The target is a phage tail fiber assembly protein.

Target sequence: MSSKIFYSARNNTFFFESMKPDYEKSGAWPDDLVAVTNDMYEEFTGRPPEGKKRGRDESGFPTWIDVSEPTTEQLIALKEQKKKDLAEIANTEIAWRQDAVDAGMATEAEITVLAEWKKYRVLLMRIDTSTATDIEWPAVPDEQSGKESSAEDVKTTL

Starting minibinder: MSRREKRAALAEELRKLAEESSGDKRRAYELLAEAVERGGLSRHARRIRRALRRLSPGEVEHLMIRVRHAMYKAGFSPADVNAVMKFLSPQ

This is the structural model for those sequences.
């Protein structure tokens, strides 16, 4: 006996009947749900066909629709968001390593990686995201020292 | 419920999801649980994004559905849930 599965066209995603009490506490249980089969759930949460994404049909059921080309404004917004996201990562990676240096506790590896992140952040902040032209994003410093030859053992030192 | 208590409850739900999962999906849930308790998702964004890129689009979709539910179960507001769903969305 499986839980009922629903699709909300407004949210473009799925809800399980067993989740309802938890959603109702926050008022987040949708009022536009249609019941779907397990097969529909599996299909429309799986890999989309080439050039497609999930959308809704006229009856509020999930279906595959064509992916539209982004506008110039949408491309610029995506680039700006990417720059912001990468900057937040760099800020995080720098902050604790800088604290370690300031406290006299930094390891040699921490000092090296800190320098790489600082260079990365400078290059990142110089990028002009206000045009549609191709951007060459600076290479993200690996959290691992020594590159990929031993990456499987220590992907991050954090 | 305090924000600290909500975060602890969410981390526990994410660990349960990890135990129900294997491979890269399990590792993604474990990382999300760690991130929630240790400085928030933004602090771990690179690690999270890397972990999500190892998943198929369908696996990311399933993960997002389960994380959304776990957040509501832990008592997070719709605004907090929407922010996390946006953070987890592929871009």
């Amino acid at each position: 006996m499986s839980s009922k599965i629903f699709y909300s066209a407004r949210n473009n995603t799925f809800f399980f009947e067993s989740m309802k009490p938890d959603y109702e506490k926050s008022g987040a249980w949708p009022d536009d749900l249609v019941a779907v089969t397990n097969d529909m759930y599996e299909e429309f949460t799986g890999r989309p066909p080439e050039g497609k994404k999930r959308g809704r049909d006229e009856s509020g059921f999930p279906t595959w629709i064509d992916v539209s080309e982004p506008t110039t404004e949408q491309l610029i917004a995506l680039k700006e968001q990417k720059k912001k996201d990468l900057a937040e990562i760099a800020n995080t990676e720098i902050a604790w390593r800088q604290d370690a240096v300031d406290a006299g506790m930094a390891t040699e590896a921490e000092i090296t990686v800190l320098a790489e992140w600082k260079k990365y952040r400078v290059l990142l902040m110089r990028i002009d995201t206000s045009t549609a032209t191709d951007i060459e994003w600076p290479a993200v410093p690996d959290e691992q020292s020594g590159k990929e030859s031993s990456a499987e053992d220590v992907k991050t030192t954090l | 419920m305090s924000r600290r208590e909500k975060r602890a409850a969410l981390a526990e739900e994410l660990r349960k999801l990890a135990e129900e999962s294997s491979g890269d999906k399990r590792r993604a849930y474990e990382l999300l649980a760690e991130a929630v308790e240790r400085g928030g998702l933004s602090r771990h964004a690179r690690r999270i994004r890397r972990a999500l890129r190892r998943l198929s689009p369908g696996e990311v979709e399933h993960l997002m559905i389960r994380v959304r539910h776990a957040m509501y179960k832990a008592g997070f507001s719709p605004a907090d849930v929407n922010a996390v769903m946006k953070f987890l969305s592929p871009q």

All structures and binding outcomes described here come from computation, not from experiment.

Step 1 makes the binder mutations R38Q+P57R+A83S, and predicted affinity increases. In helix 4, P57 rests against target R47, whereas R57 only grazes target T45 and P48. In helix 5, S83 hydrogen-bonds to the backbone of target K155, where alanine had no lasting contact. Loop position 38 stays off the interface. The binder also shifts, and its R3, S42 and D80 gain hydrogen bonds to the target's C-terminal tail. These may explain the gain, but no single mutation can be credited. All three are carried forward.

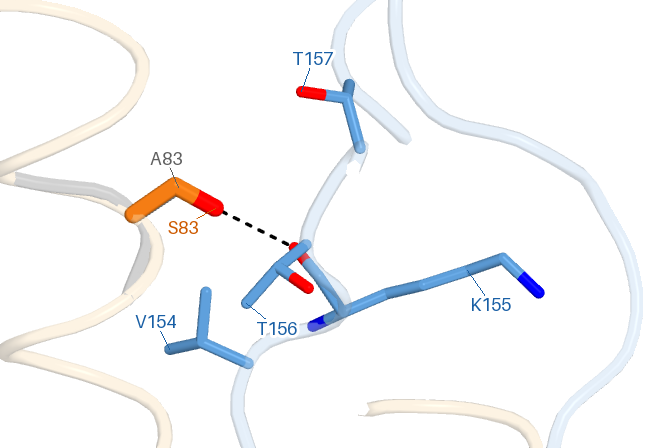
Binder mutation A83S, with the old side chain in gray, the new one in orange and target V154, K155, T156 and T157 in blue. These views use one predicted model apiece and draw its polar contacts as dashes; some don't hold up in repeat predictions, and the text doesn't count them.

In step 2, S56R+R66Q makes computed binding go up. Loop position 56 has no lasting target contact as either residue. In helix 4, R66 lies against target F16, while Q66 only brushes target F16 and M19; binder F87 also loses contact with target T156. Removing a charge beside nonpolar side chains may help, though the contacts alone do not explain the gain. Both mutations are kept.

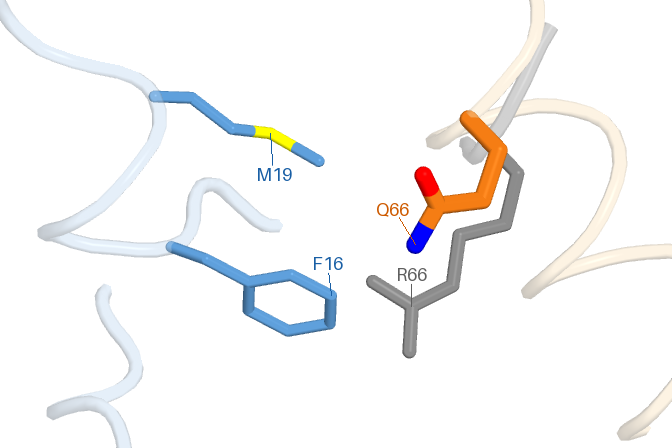
Binder mutation R66Q beside target F16 and M19.

Step 3, G58Y+E61W+I65M, is predicted to be severely damaging. In the best design so far, G58 sits near target T45 and G46, E61 forms a salt bridge with target R54, and I65 nestles against target F14, M19 and Y41. The variant cannot be placed reliably on the target. Tryptophan removes the salt bridge's negative charge, and the larger side chains may crowd this face of helix 4. The mutations are discarded.

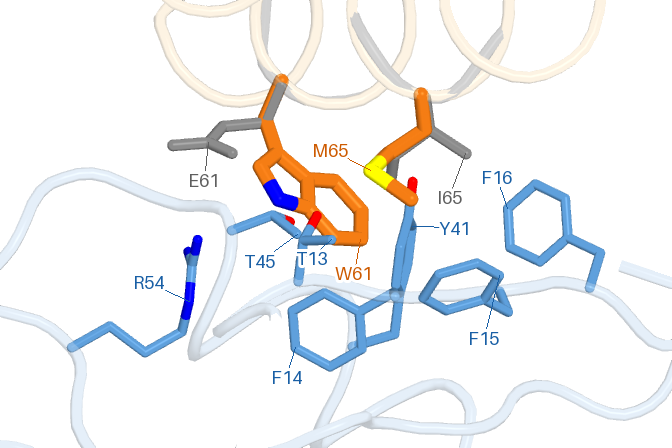
Binder mutations E61W+I65M with target T13, F14, F15, F16, Y41, T45 and R54.

With R46Y+R57P+Q66R in step 4, predicted affinity decreases. In helix 3, Y46 loses arginine's faint contact with target E152. R57, by now settled against target G46 and R47, gives way to a proline that only skims target T45 and R47. R66 returns a charge to the vicinity of target M19. Either reversion could contribute, and none of the three is kept.

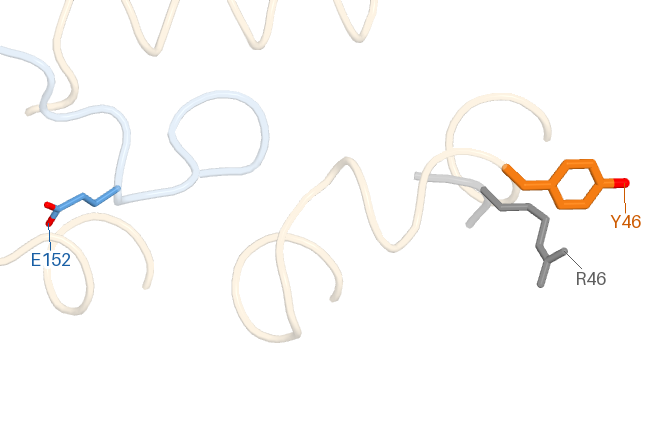
Binder mutation R46Y with target E152.

Step 5 introduces L10Y+S42Q, which is predicted to be tolerated, with little change. In helix 1, tyrosine grazes target L158 just as leucine does. In helix 3, Q42 loses serine's marginal contact with target T156, while binder D80 gains packing against target L158. These light contacts seem to matter little, and the best design so far stands.

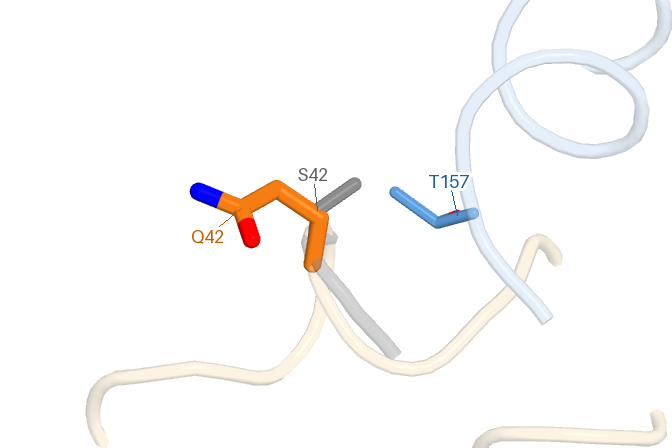
Binder mutation S42Q with target T157.

Step 6 tests H44Y+M64R+M85L, and computed binding goes down sharply. None of the original residues, in helices 3, 4 and 5 respectively, steadily touches the target, yet the variant has no dependable binding mode. Lost contacts cannot explain this; the mutations may instead disturb the binder's own packing. They are dropped.

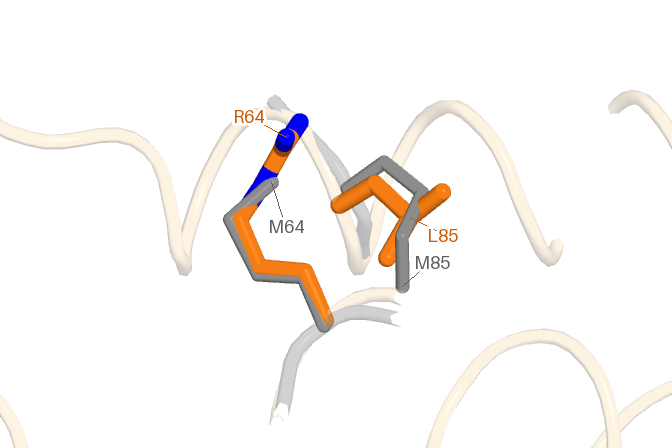
Binder mutations M64R+M85L, with no target residue near enough to draw.

In step 7, H62R+Y72E is predicted to be strongly damaging. H62 lies against target F16 and hydrogen-bonds to target Y41. In a shifted pose, R62 leaves F16, leans on Y41 and hydrogen-bonds to target T45 and the target E42 backbone. Farther along helix 4, Y72 covers target Y23, S26 and A28, whereas E72 keeps the Y23 contact and hydrogen-bonds to S26. The new hydrogen bonds apparently do not compensate, perhaps because charges at these positions suit the aromatic surface poorly. Neither mutation is retained.

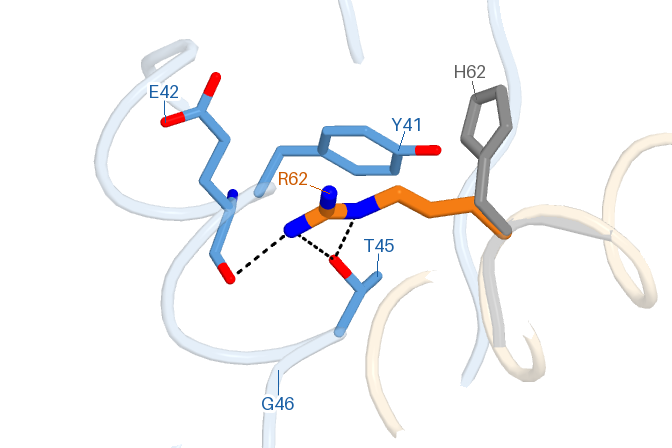
Binder mutation H62R with target Y41, E42, T45 and G46.

After A45H+I65Y+R68A in step 8, predicted affinity decreases greatly. A45 only brushes target E152, but R68 lies along target F15 and hydrogen-bonds to target Y23 and the backbone of target F14. An alanine side chain cannot supply those bonds, and tyrosine may be too large for the nonpolar site that I65 fills. No reliable complex emerges, and the variant is set aside.

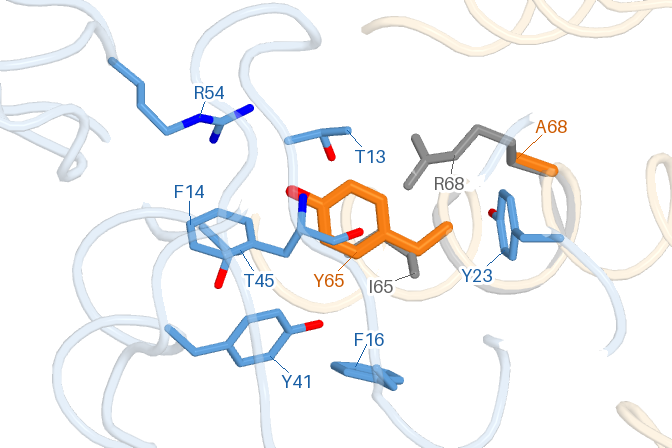
Binder mutations I65Y+R68A with target residues including F14, F16, Y23 and Y41.

Step 9 makes E61T+R68F, and computed binding goes down steeply. Threonine cannot replace E61's salt bridge to target R54, and phenylalanine lacks the donors that R68 offers target F14 and Y23. The variant's placement is uncertain, and either polar loss could be responsible. Both original residues stay.

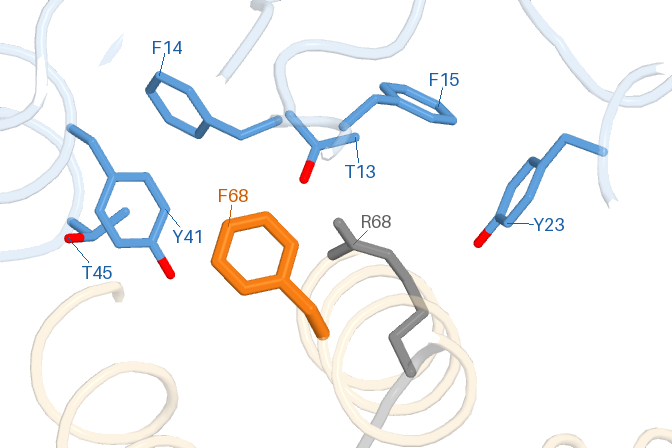
Binder mutation R68F with target T13, F14, F15, Y23, Y41 and T45.

The pair L10F+R68Y, in step 10, is predicted to be highly damaging. L10 only grazes target L158, and its position accepts tyrosine in step 5, so R68Y is the likelier cause, although it is not tested alone. A tyrosine hydroxyl probably cannot reproduce arginine's hydrogen bonds to target F14 and Y23. The variant finds no convincing position and is rejected.

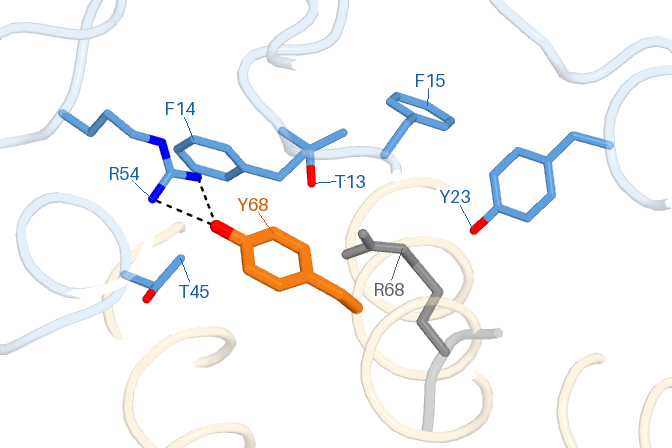
Binder mutation R68Y with target T13, F14, F15, Y23, T45 and R54.

Step 11 brings E61Y+K73Y, and predicted affinity decreases sharply. E61 pairs with target R54 and rests on target T45, while K73 lies against the acidic target D22. Each tyrosine removes a charge that complements its neighbor on the target, which may be why no trustworthy pose remains. Neither is adopted.

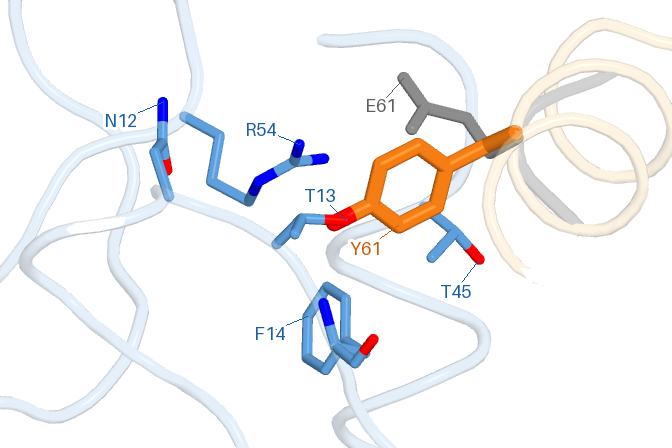
Binder mutation E61Y with target N12, T13, F14, T45 and R54.

With E61F+I65V in step 12, computed binding goes down by a wide margin. Phenylalanine cannot form the salt bridge to target R54, and valine, a carbon smaller than isoleucine, may underfill the space among target F14, M19 and Y41. The complex is too uncertain to show new contacts, and the best design so far is unchanged.

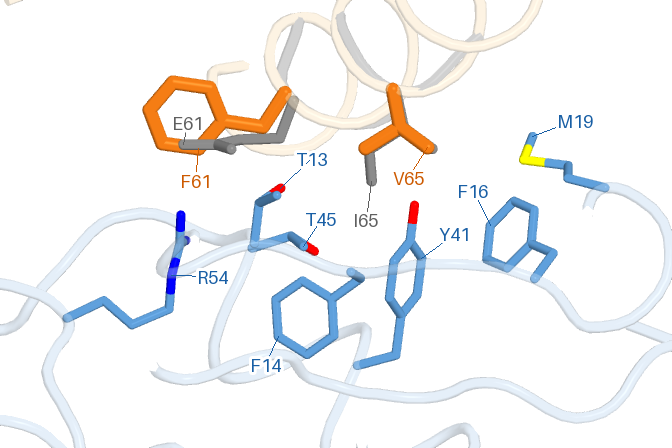
Binder mutations E61F+I65V with target residues including F14, M19, Y41 and R54.

Step 13, L41M+M71Y+Y72M, leaves predicted affinity about level. L41 and M71 both touch target L158, with L41 adding a backbone hydrogen bond, and neither replacement holds on to it. M72 keeps tyrosine's contact with target Y23 but not with target S26 or A28. The pose moves, bringing binder P78 against S26. The L158 contacts thus appear replaceable, but the variant is not taken forward.

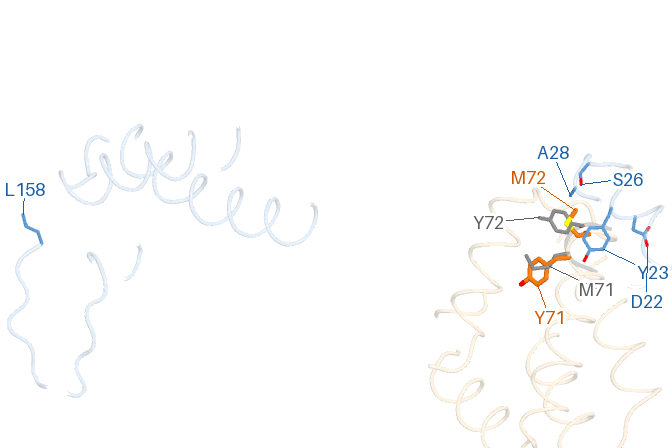
Binder mutations M71Y+Y72M with target D22, Y23, S26, A28 and L158.

In step 14, L41Y+S42Y is predicted to be tolerated, without a clear gain. The binder repositions, and neither tyrosine keeps the earlier contacts, of L41 with target L158 and S42 with target T156. This again suggests that helix 3's hold on the target's tail is dispensable. The pair is not kept.

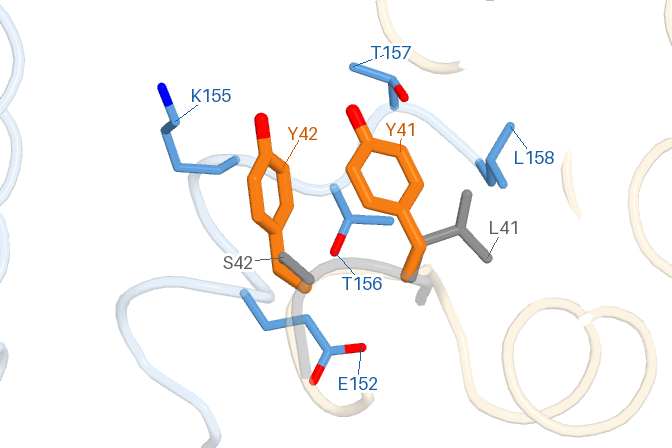
Binder mutations L41Y+S42Y with target E152, K155, T156, T157 and L158.

Step 15, Q66M+Y72I, is predicted to be advantageous. Where Q66 only skims target F16 and M19, M66 packs against both, as suits a flexible nonpolar side chain. I72 retains the contact with target Y23 and gives up target S26 and A28. Better hydrophobic packing at position 66 is a plausible cause, though the two effects are not separated. Both mutations are kept.

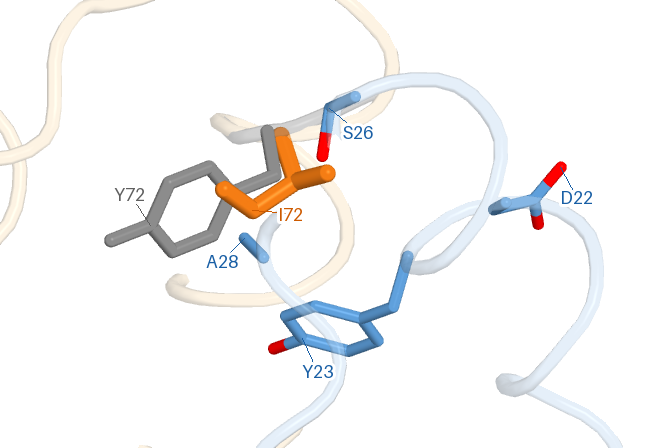
Binder mutation Y72I with target D22, Y23, S26 and A28.

The best design overall comes from step 15 and carries R38Q+S56R+P57R+R66M+Y72I+A83S relative to the start. Its predicted affinity is far higher, and its interface is modelled with confidence.

Final sequence: MSRREKRAALAEELRKLAEESSGDKRRAYELLAEAVEQGGLSRHARRIRRALRRLRRGEVEHLMIMVRHAMIKAGFSPADVNSVMKFLSPQ

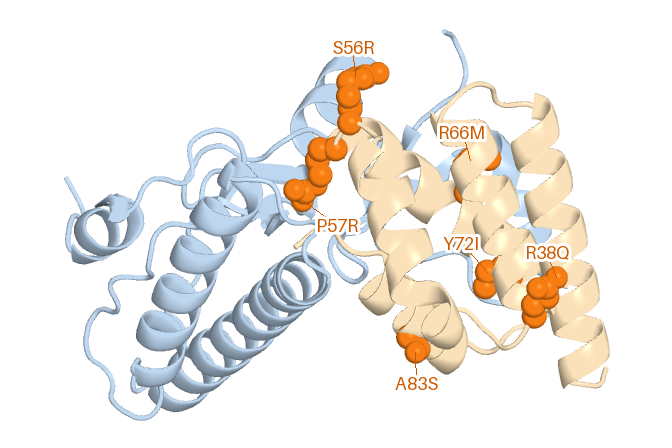
The whole final complex, with the target in pale blue, the binder in pale orange and side chains that differ from the start as orange spheres.

The predictions favor a binder whose helix 4 presents a nonpolar center with polar anchors around it. At the center, I65 meets target F14, F16, M19 and Y41, and M66 adds packing against F16 and M19. Around them, an acidic E61 pairs with target R54, H62 hydrogen-bonds to target Y41, and R68 lies against target F15 and Y23, although its earlier hydrogen bonds are not seen in the final model. H69, never varied, hydrogen-bonds to target D22, which K73 also touches. Toward the ends, R57 covers target G46, R47 and P48, and position 72 accepts tyrosine, methionine or isoleucine against target Y23.

The predictions disfavor every variant that replaces binder E61, I65 or R68, as well as H62R+Y72E and H44Y+M64R+M85L, though these mutations always come in combination. Contacts with the target's C-terminal tail appear optional and are absent from the final predicted interface.